Questions and answers on a nanobody against a B12-binding N-terminal domain-containing protein

The target is the B12-binding N-terminal domain-containing protein from Alkalibaculum.

Target sequence: MIDYEGFSKALGKLHEEEALRLAHEFINSDPNEEEEKLFMKAAQNGIDTVAEQFEMRKYSVGELIYAKEILSQIMDMILPKMHAVES

Starting nanobody, numbered sequentially from its first residue: QVQLQESGGGLVQPGGSLRLSCAASGSTAPRELWGWYRQAPGKQREPVAISESDTEIYYAEPVKGRFTISRDNAQNKVYLQMNSLKPEDTAVYYCWLDYLSHVGASWGQGTQVTVSS

In silico complex, binder last:
Amino acid sequence: MIDYEGFSKALGKLHEEEALRLAHEFINSDPNEEEEKLFMKAAQNGIDTVAEQFEMRKYSVGELIYAKEILSQIMDMILPKMHAVES
Amino acid sequence: QVQLQESGGGLVQPGGSLRLSCAASGSTAPRELWGWYRQAPGKQREPVAISESDTEIYYAEPVKGRFTISRDNAQNKVYLQMNSLKPEDTAVYYCWLDYLSHVGASWGQGTQVTVSS
């Protein structure tokens, strides 16, 4: 079972190693298109948490950049292996 | 989608100055993160200076005190003033724009800065 909530939380908390580990497990499970959509929603939920923490002044612009860099690494890992989907 | 166009790169001697400019066009949204990354030959691209609106600014440690990011919201431009340039500042400089709750970013084509005798 793909741990969508765990991934969202790891990304929102800037837990780089855990977020990368969960993304790796996701893509190596040979996910179907529905699982891919759910993982992308989890990524969006994680980044929304980072944005909320920035707005509440709990994160600085440096933490925003770090979150975006973690997300970029994850997208580089998974997008080449995902199915072609409509946007 | 936002289109980004950089200018102002070139060749300069150590200790010199350059001012980079980046113009944005196309659809935009509020609460952008806007600024500059750079990539030296054989290295990974790294953030240099990034502002959220005009109130909070990130500078990479090697450029603090030497580089200044600023905005002209009327012309929809961001600038990077680079002073006291060093050979290790040699890189392609990329304009970069993203939003707080956005998954993907926009990148310019890059402008070469070369600091050399």

The structures and the binding changes below are all computed, not measured: each change reflects how a structure prediction model rates the variant's interface.

What happens when Y58, in CDR2 of the nanobody, becomes the much smaller serine in Y58S? The substitution is computed to be strongly unfavorable, and the template stays as it is. In the template, Y58 lies against V61 and I65 of the target. With serine, the model no longer settles on a trustworthy placement, so no new contacts can be read. A likely reason is that serine is too small and polar to replace the aromatic ring beside these two aliphatic residues.

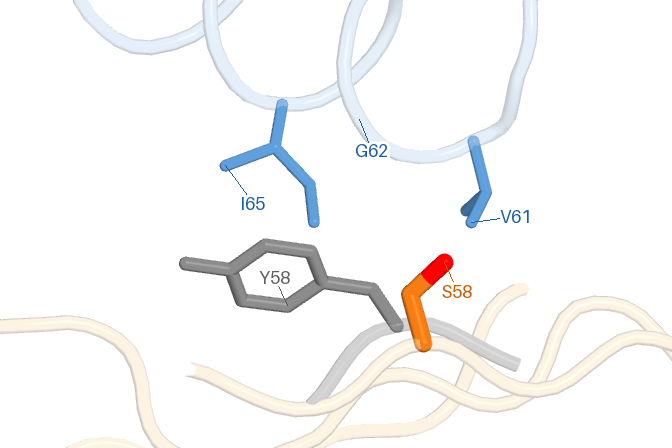
Y58S laid onto the earlier design's pose, with the old side chain gray, the new one orange and target residues V61, G62 and I65 blue. These views use one predicted model apiece and draw its polar contacts as dashes; some don't hold up in repeat predictions, and the text doesn't count them.

Can histidine stand in for aspartate in CDR3, as D98H? This variant is predicted to destabilize the complex strongly, so D98 remains. The aspartate forms a salt bridge with target K68 and also packs against it. The histidine variant has no reliably predicted pose. Histidine lacks the negative charge that pairs with lysine, which probably contributes to the loss.

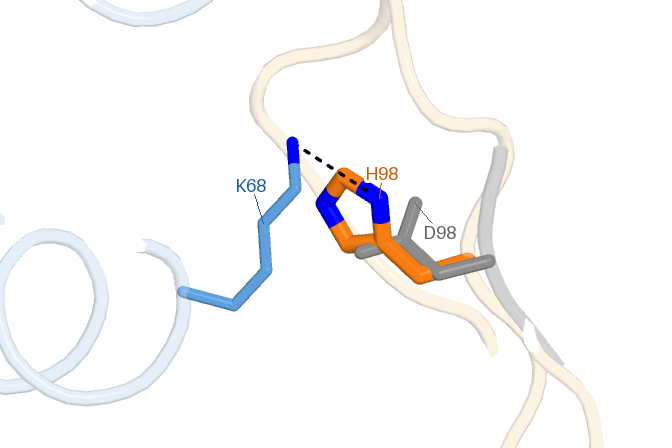
Close-up of D98H with target residue K68.

How does the template respond to three substitutions together, Y58W in CDR2 and Y99W+S101G in CDR3? The combination is computed to be roughly neutral, and the template is kept. W58 still covers target V61 and I65 and also reaches G62. W99 keeps the hydrogen bond that the backbone of Y99 makes to target K68. G101, however, loses the backbone hydrogen bond of S101 to target Q44 and only grazes Q44 and I47. Gains and losses may offset each other, but the three effects cannot be separated.

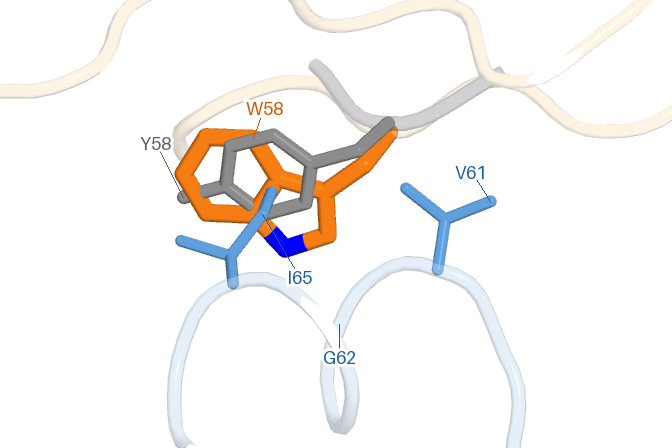
Close-up of Y58W with target residues V61, G62 and I65.

If the charge at position 98 is kept but the side chain is made longer, as in D98E, does the CDR3 contact survive? The contact does, yet the substitution is computed to be unfavorable and is not carried forward. E98 still packs on target K68 and still forms the salt bridge, just as D98 does. The listed contacts therefore don't explain the drop. The extra length of glutamate may suit the site less well.

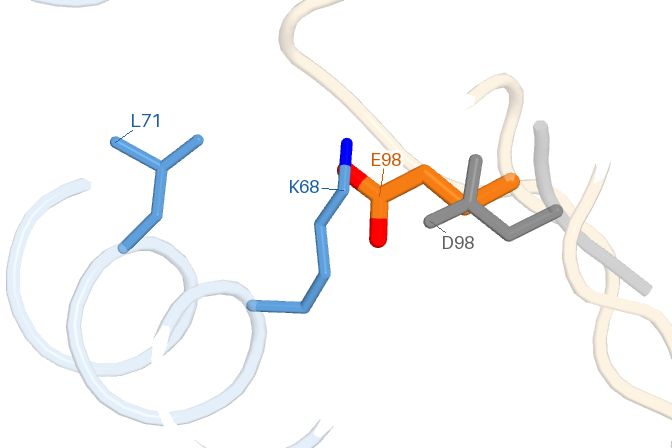
Close-up of D98E with target residues K68 and L71.

What does a large aromatic residue do in place of a small one in CDR3, as S101Y? It is predicted to stabilize the complex strongly, and Y101 becomes part of the template. S101 offers only a backbone hydrogen bond to target Q44. Y101 keeps that bond, packs on target D48, A51 and E55, and adds a hydrogen bond to E55. The tyrosine probably helps because it is large enough to cover this surface and polar enough to bond with the glutamate.

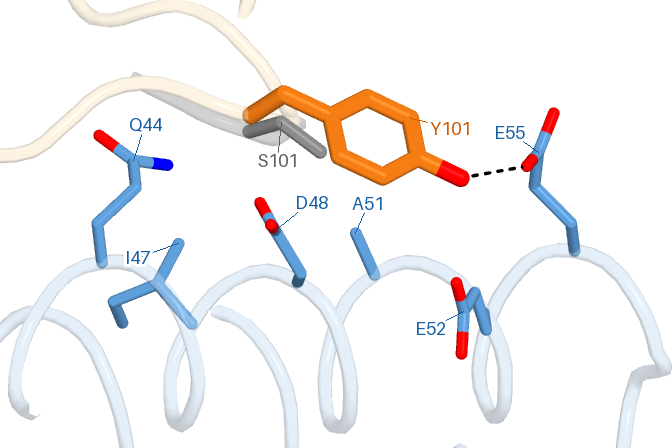
Close-up of S101Y with target residues Q44, I47, D48, A51, E52 and E55.

With Y101 in place, what follows from I57W in CDR2 combined with D98L+V103S in CDR3? The variant is computed to be strongly unfavorable, and the template is unchanged. I57 only brushes target V61, D98 holds K68 through its salt bridge, and V103 packs on Q44, I47, L71 and M75. None of the replacements has a confident pose. Leucine cannot form the salt bridge, and serine is a poor match for a largely hydrophobic patch, but the blame cannot be divided among the three.

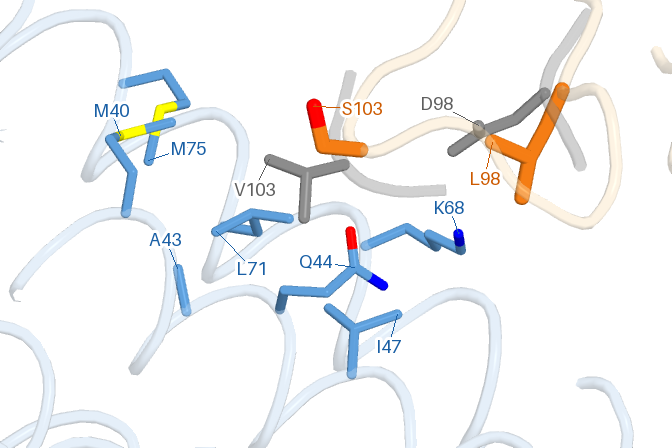
V103S and D98L laid onto the earlier design's pose, with target residues M40, A43, Q44, I47, K68, L71 and M75.

Would phenylalanine serve in place of two leucines while an acid replaces a tyrosine: L33F in CDR1, Y58D in CDR2 and L100F in CDR3? The three together are predicted to destabilize the complex strongly, so the template stands. L33 packs on target L64, Y58 covers V61 and I65, and L100 packs on A51, F54, E55 and L64 while its backbone bonds to K68. The model finds no dependable pose for the variant. A charged aspartate is probably unwelcome beside V61 and I65, though its share of the loss is unknown.

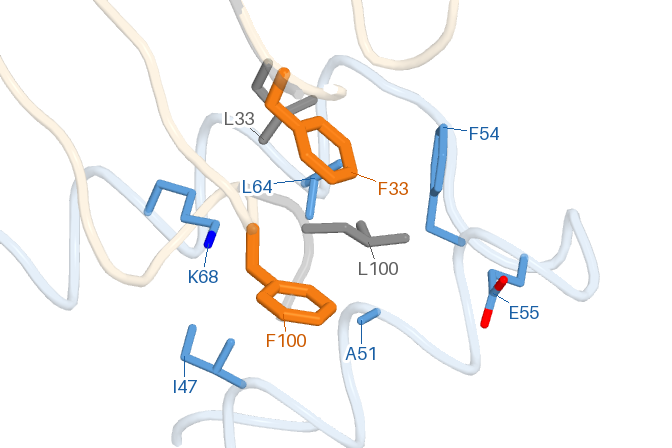
L100F and L33F laid onto the earlier design's pose, with target residues I47, A51, F54, E55, L64 and K68.

Is the glutamate in CDR2 needed, or will serine do, as E52S? The substitution is computed to be unfavorable, and E52 is retained. The nanobody's E52 packs on target F54, whereas S52 only skims F54 and V61. The nanobody's E56 also leaves F54, while its D54 moves onto that phenylalanine. Serine's smaller size plausibly accounts for the weaker contact.

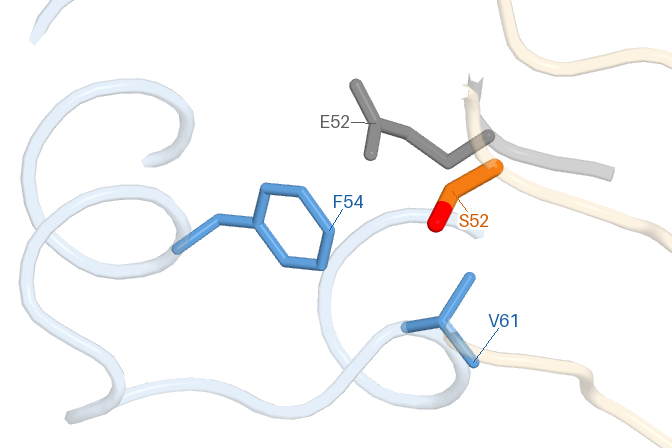
Close-up of E52S with target residues F54 and V61.

Can CDR3 take L100V+Y101R+G104F all at once? This variant is predicted to destabilize the complex, and the template holds. V100 keeps A51, L64 and the backbone bond to K68 but gives up target F54 and E55. R101 forms salt bridges with target D48 and E55, and F104 newly packs on M40, M75 and L79. Elsewhere, Y37 gains contact with target E69 and W96 with I65, while R31 loses its salt bridge to E55 and Y58 loses V61 and I65. The new contacts do not make up for the losses, and no single edit can be held responsible.

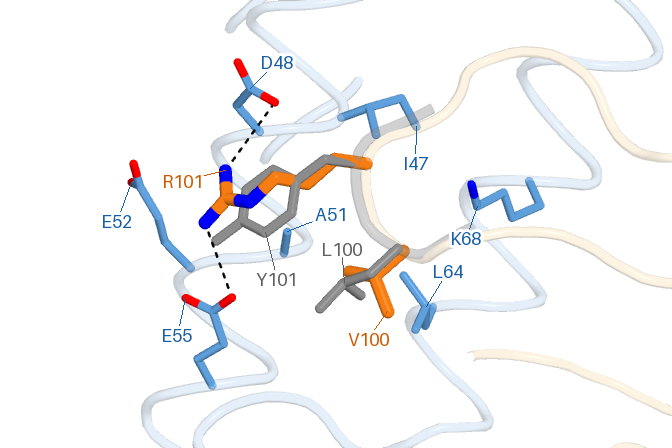
Close-up of Y101R and L100V with target residues I47, D48, A51, E52, E55, L64 and K68.

What if E52D in CDR2 is joined by D98G+Y101W in CDR3? The result is computed to be strongly unfavorable, leaving the template as before. The template uses E52 against target F54, D98 in the salt bridge with K68, and Y101 against D48, A51 and E55 with a hydrogen bond to E55. No confident pose emerges for the variant. Glycine has no side chain with which to hold K68, which may matter, but the trio leaves each contribution open.

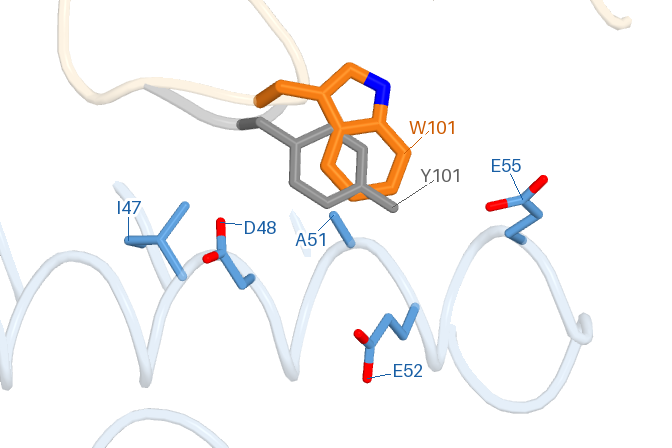
Close-up of Y101W with target residues I47, D48, A51, E52 and E55.

How does the complex fare with R31I in CDR1, E52S in CDR2 and H102S in CDR3? It is computed to be about neutral, and the template is not replaced. I31 gives up the salt bridge of R31 with target E55, and S52 merely touches V61 in place of the packing on F54. S102 keeps the backbone hydrogen bond to target K68. P47, E56 and Y58 lose their contacts with I65, F54 and V61 respectively, while the nanobody's E32 picks up F54. The contacts alone would suggest a loss, so they don't explain the neutral result.

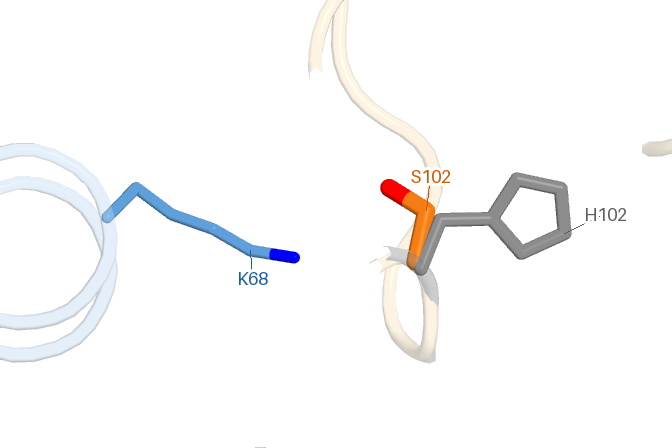
Close-up of H102S with target residue K68.

Does trimming one CDR3 leucine slightly, as L100V, make a difference on its own? It is predicted to destabilize the complex, and L100 stays. V100 still packs on target A51, F54 and L64 but loses E55 and the backbone hydrogen bond to K68. Y101 also loses its packing and hydrogen bond with E55, and Y58 loses V61. The smaller valine probably fills this spot less well.

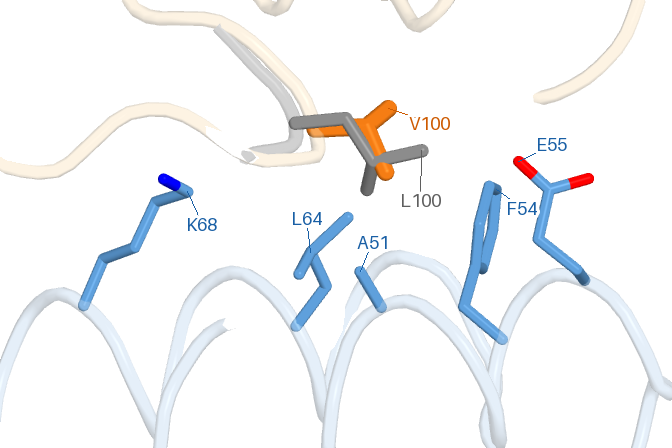
Close-up of L100V with target residues A51, F54, E55, L64 and K68.

What comes of R31T in CDR1, Y58S in CDR2 and L100R in CDR3? The combination is computed to be strongly unfavorable, and the template persists. It puts at risk the salt bridge of R31 with target E55, the cover that Y58 gives V61 and I65, and the packing of L100 on A51, F54, E55 and L64. The variant has no reliable pose. Y58S was already strongly unfavorable alone in the starting design, so it may contribute here, but the other two remain unresolved.

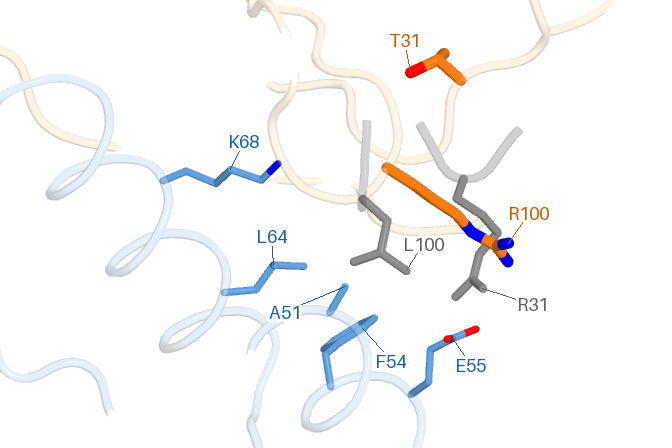
L100R and R31T laid onto the earlier design's pose, with target residues A51, F54, E55, L64 and K68.

And I57V in CDR2 with Y99A+L100F in CDR3? The three are predicted to destabilize the complex strongly, so none is adopted. I57 barely meets target V61, and Y99 contributes a backbone hydrogen bond to K68. L100 does more, packing on A51, F54, E55 and L64. With no confident pose, the contacts cannot show which substitution does the harm.

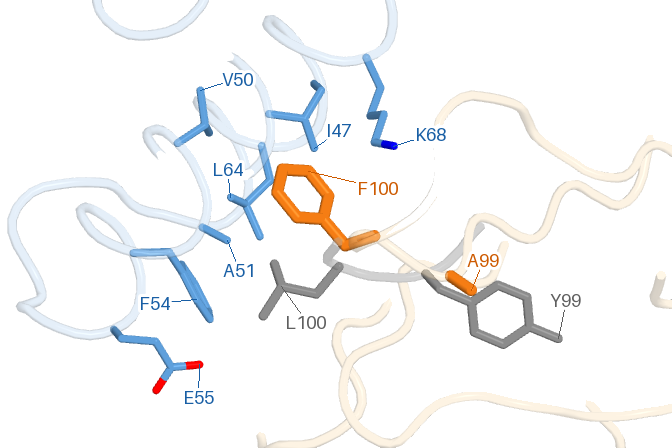
Close-up of L100F and Y99A with target residues I47, V50, A51, F54, E55, L64 and K68.

What do R31I in CDR1 and Y99G+V103L in CDR3 do together? They are computed to be favorable, and all three enter the template alongside Y101. I31 has no steady contact, so the salt bridge to target E55 is gone. G99 keeps the backbone hydrogen bond to K68. L103 packs on A43, Q44, I47 and L71, gaining A43 and leaving M75, while L100 loses A51. The larger aliphatic side chain at 103 may help, but the gain belongs to the set.

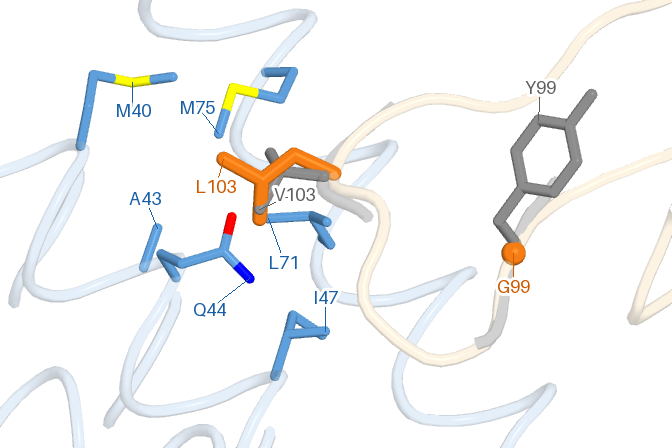
Close-up of V103L and Y99G with target residues M40, A43, Q44, I47, L71 and M75.

In this updated template, can an uncharged side chain replace the CDR3 aspartate, as D98Q? The substitution is computed to be unfavorable, and D98 is kept. Q98 still packs on target K68 but no longer forms the salt bridge, even as L100 regains A51. The loss of negative charge next to a lysine is the likely reason.

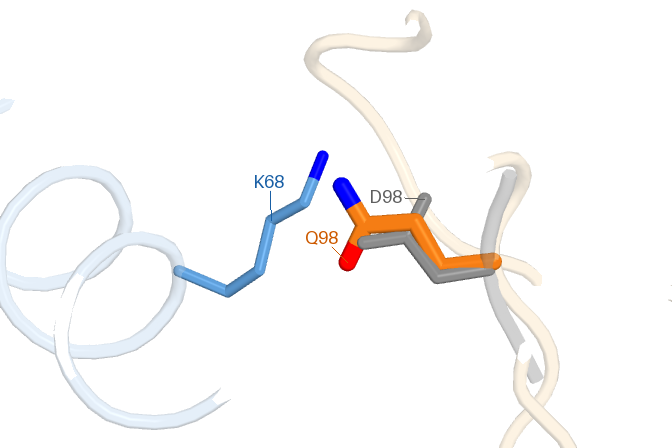
Close-up of D98Q with target residue K68.

Does L33F, tried alone in CDR1, suit the site? It is predicted to destabilize the complex strongly, and leucine remains. F33 still packs on target L64, and L100 gains A51, while Y101 loses its packing on the target's E52. These small shifts don't explain so large a drop. The bulk of the ring may be poorly accommodated.

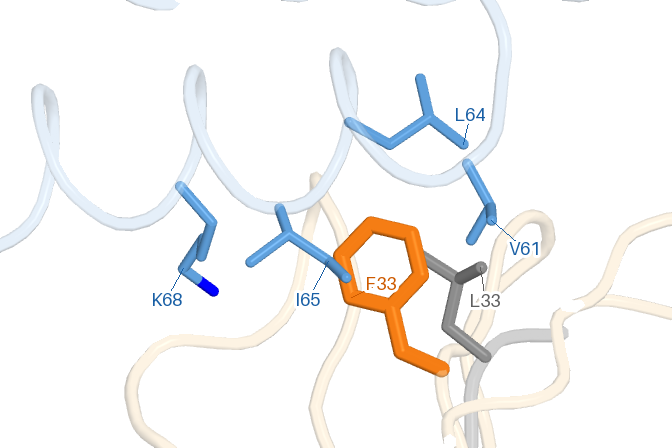
Close-up of L33F with target residues V61, L64, I65 and K68.

Is tyrosine any different at that position, as L33Y? This substitution too is computed to be strongly unfavorable, and L33 is retained. The leucine's packing on target L64 has no readable counterpart, because the variant lacks a confident pose. Tyrosine is also much larger than leucine, so size is again a plausible cause.

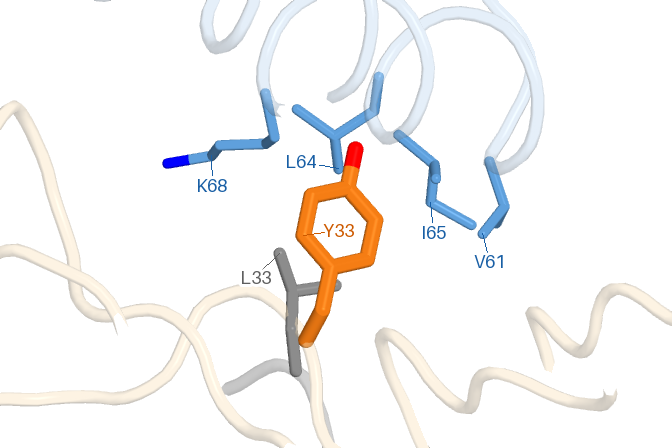
L33Y laid onto the earlier design's pose, with target residues V61, L64, I65 and K68.

What happens with Y58A in CDR2 and D98N+Y101F in CDR3? The variant is predicted to destabilize the complex strongly, and the template is left intact. There, Y58 packs on target V61, D98 holds K68 by salt bridge, and Y101 packs on D48, A51, E52 and E55 with a hydrogen bond to E55. No dependable pose replaces these contacts. Asparagine lacks the charge and phenylalanine the hydroxyl group, so both polar links are probably weakened, but the shares are unknown.

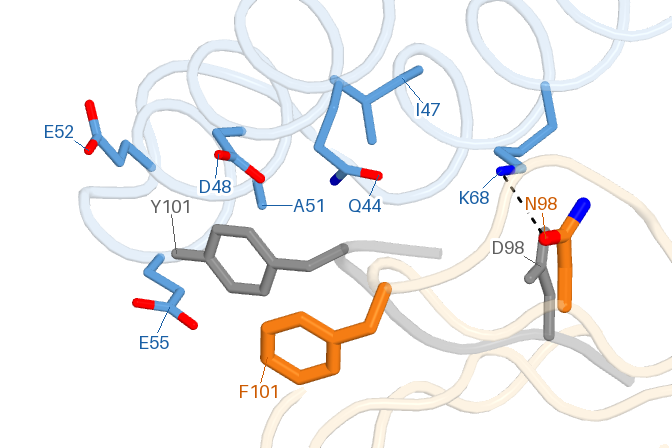
Close-up of Y101F and D98N with target residues Q44, I47, D48, A51, E52, E55 and K68.

Which design is best overall? It is the starting nanobody with R31I+Y99G+S101Y+V103L, computed to be strongly favorable relative to the start.

Final sequence: QVQLQESGGGLVQPGGSLRLSCAASGSTAPIELWGWYRQAPGKQREPVAISESDTEIYYAEPVKGRFTISRDNAQNKVYLQMNSLKPEDTAVYYCWLDGLYHLGASWGQGTQVTVSS

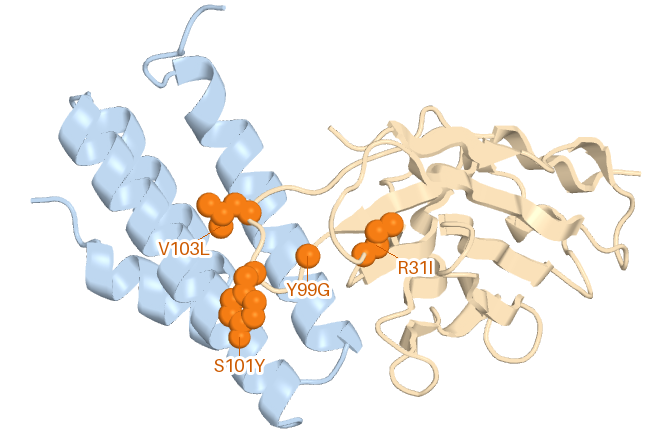
The whole final complex, with the target pale blue, the binder pale orange and the side chains that differ from the start as orange spheres.

What, then, does this target want from a binder? The predictions favor tyrosine at 101, the clearest single gain, where it packs on D48, A51 and E55 of the target and bonds to E55. They favor aspartate at 98, facing target K68: histidine, glutamate and glutamine are each unfavorable alone, so charge seems to matter but is not sufficient. Leucine suits 33, where both larger aromatics fail, and 100, where even valine costs something.

At 58, an aromatic side chain over target V61 looks best. Serine fails alone, while tryptophan appears only in a neutral combination. At 103, leucine belongs to a favorable set and serine to a failing one, which hints at a preference for an aliphatic residue. Glutamate at 52 is favored over serine when tested alone, though a neutral combination also carries that serine.

Where is there freedom? Positions 99 and 102 reach K68 through their backbones, and several side chains there occur in neutral or favorable sets, although Y99A appears in a failing one. The salt bridge from R31 seems dispensable, since isoleucine occurs in both a neutral and a favorable set. What the predictions advise against is removing the charge at 98, shrinking the side chain at 58 or 100, and crowding 33.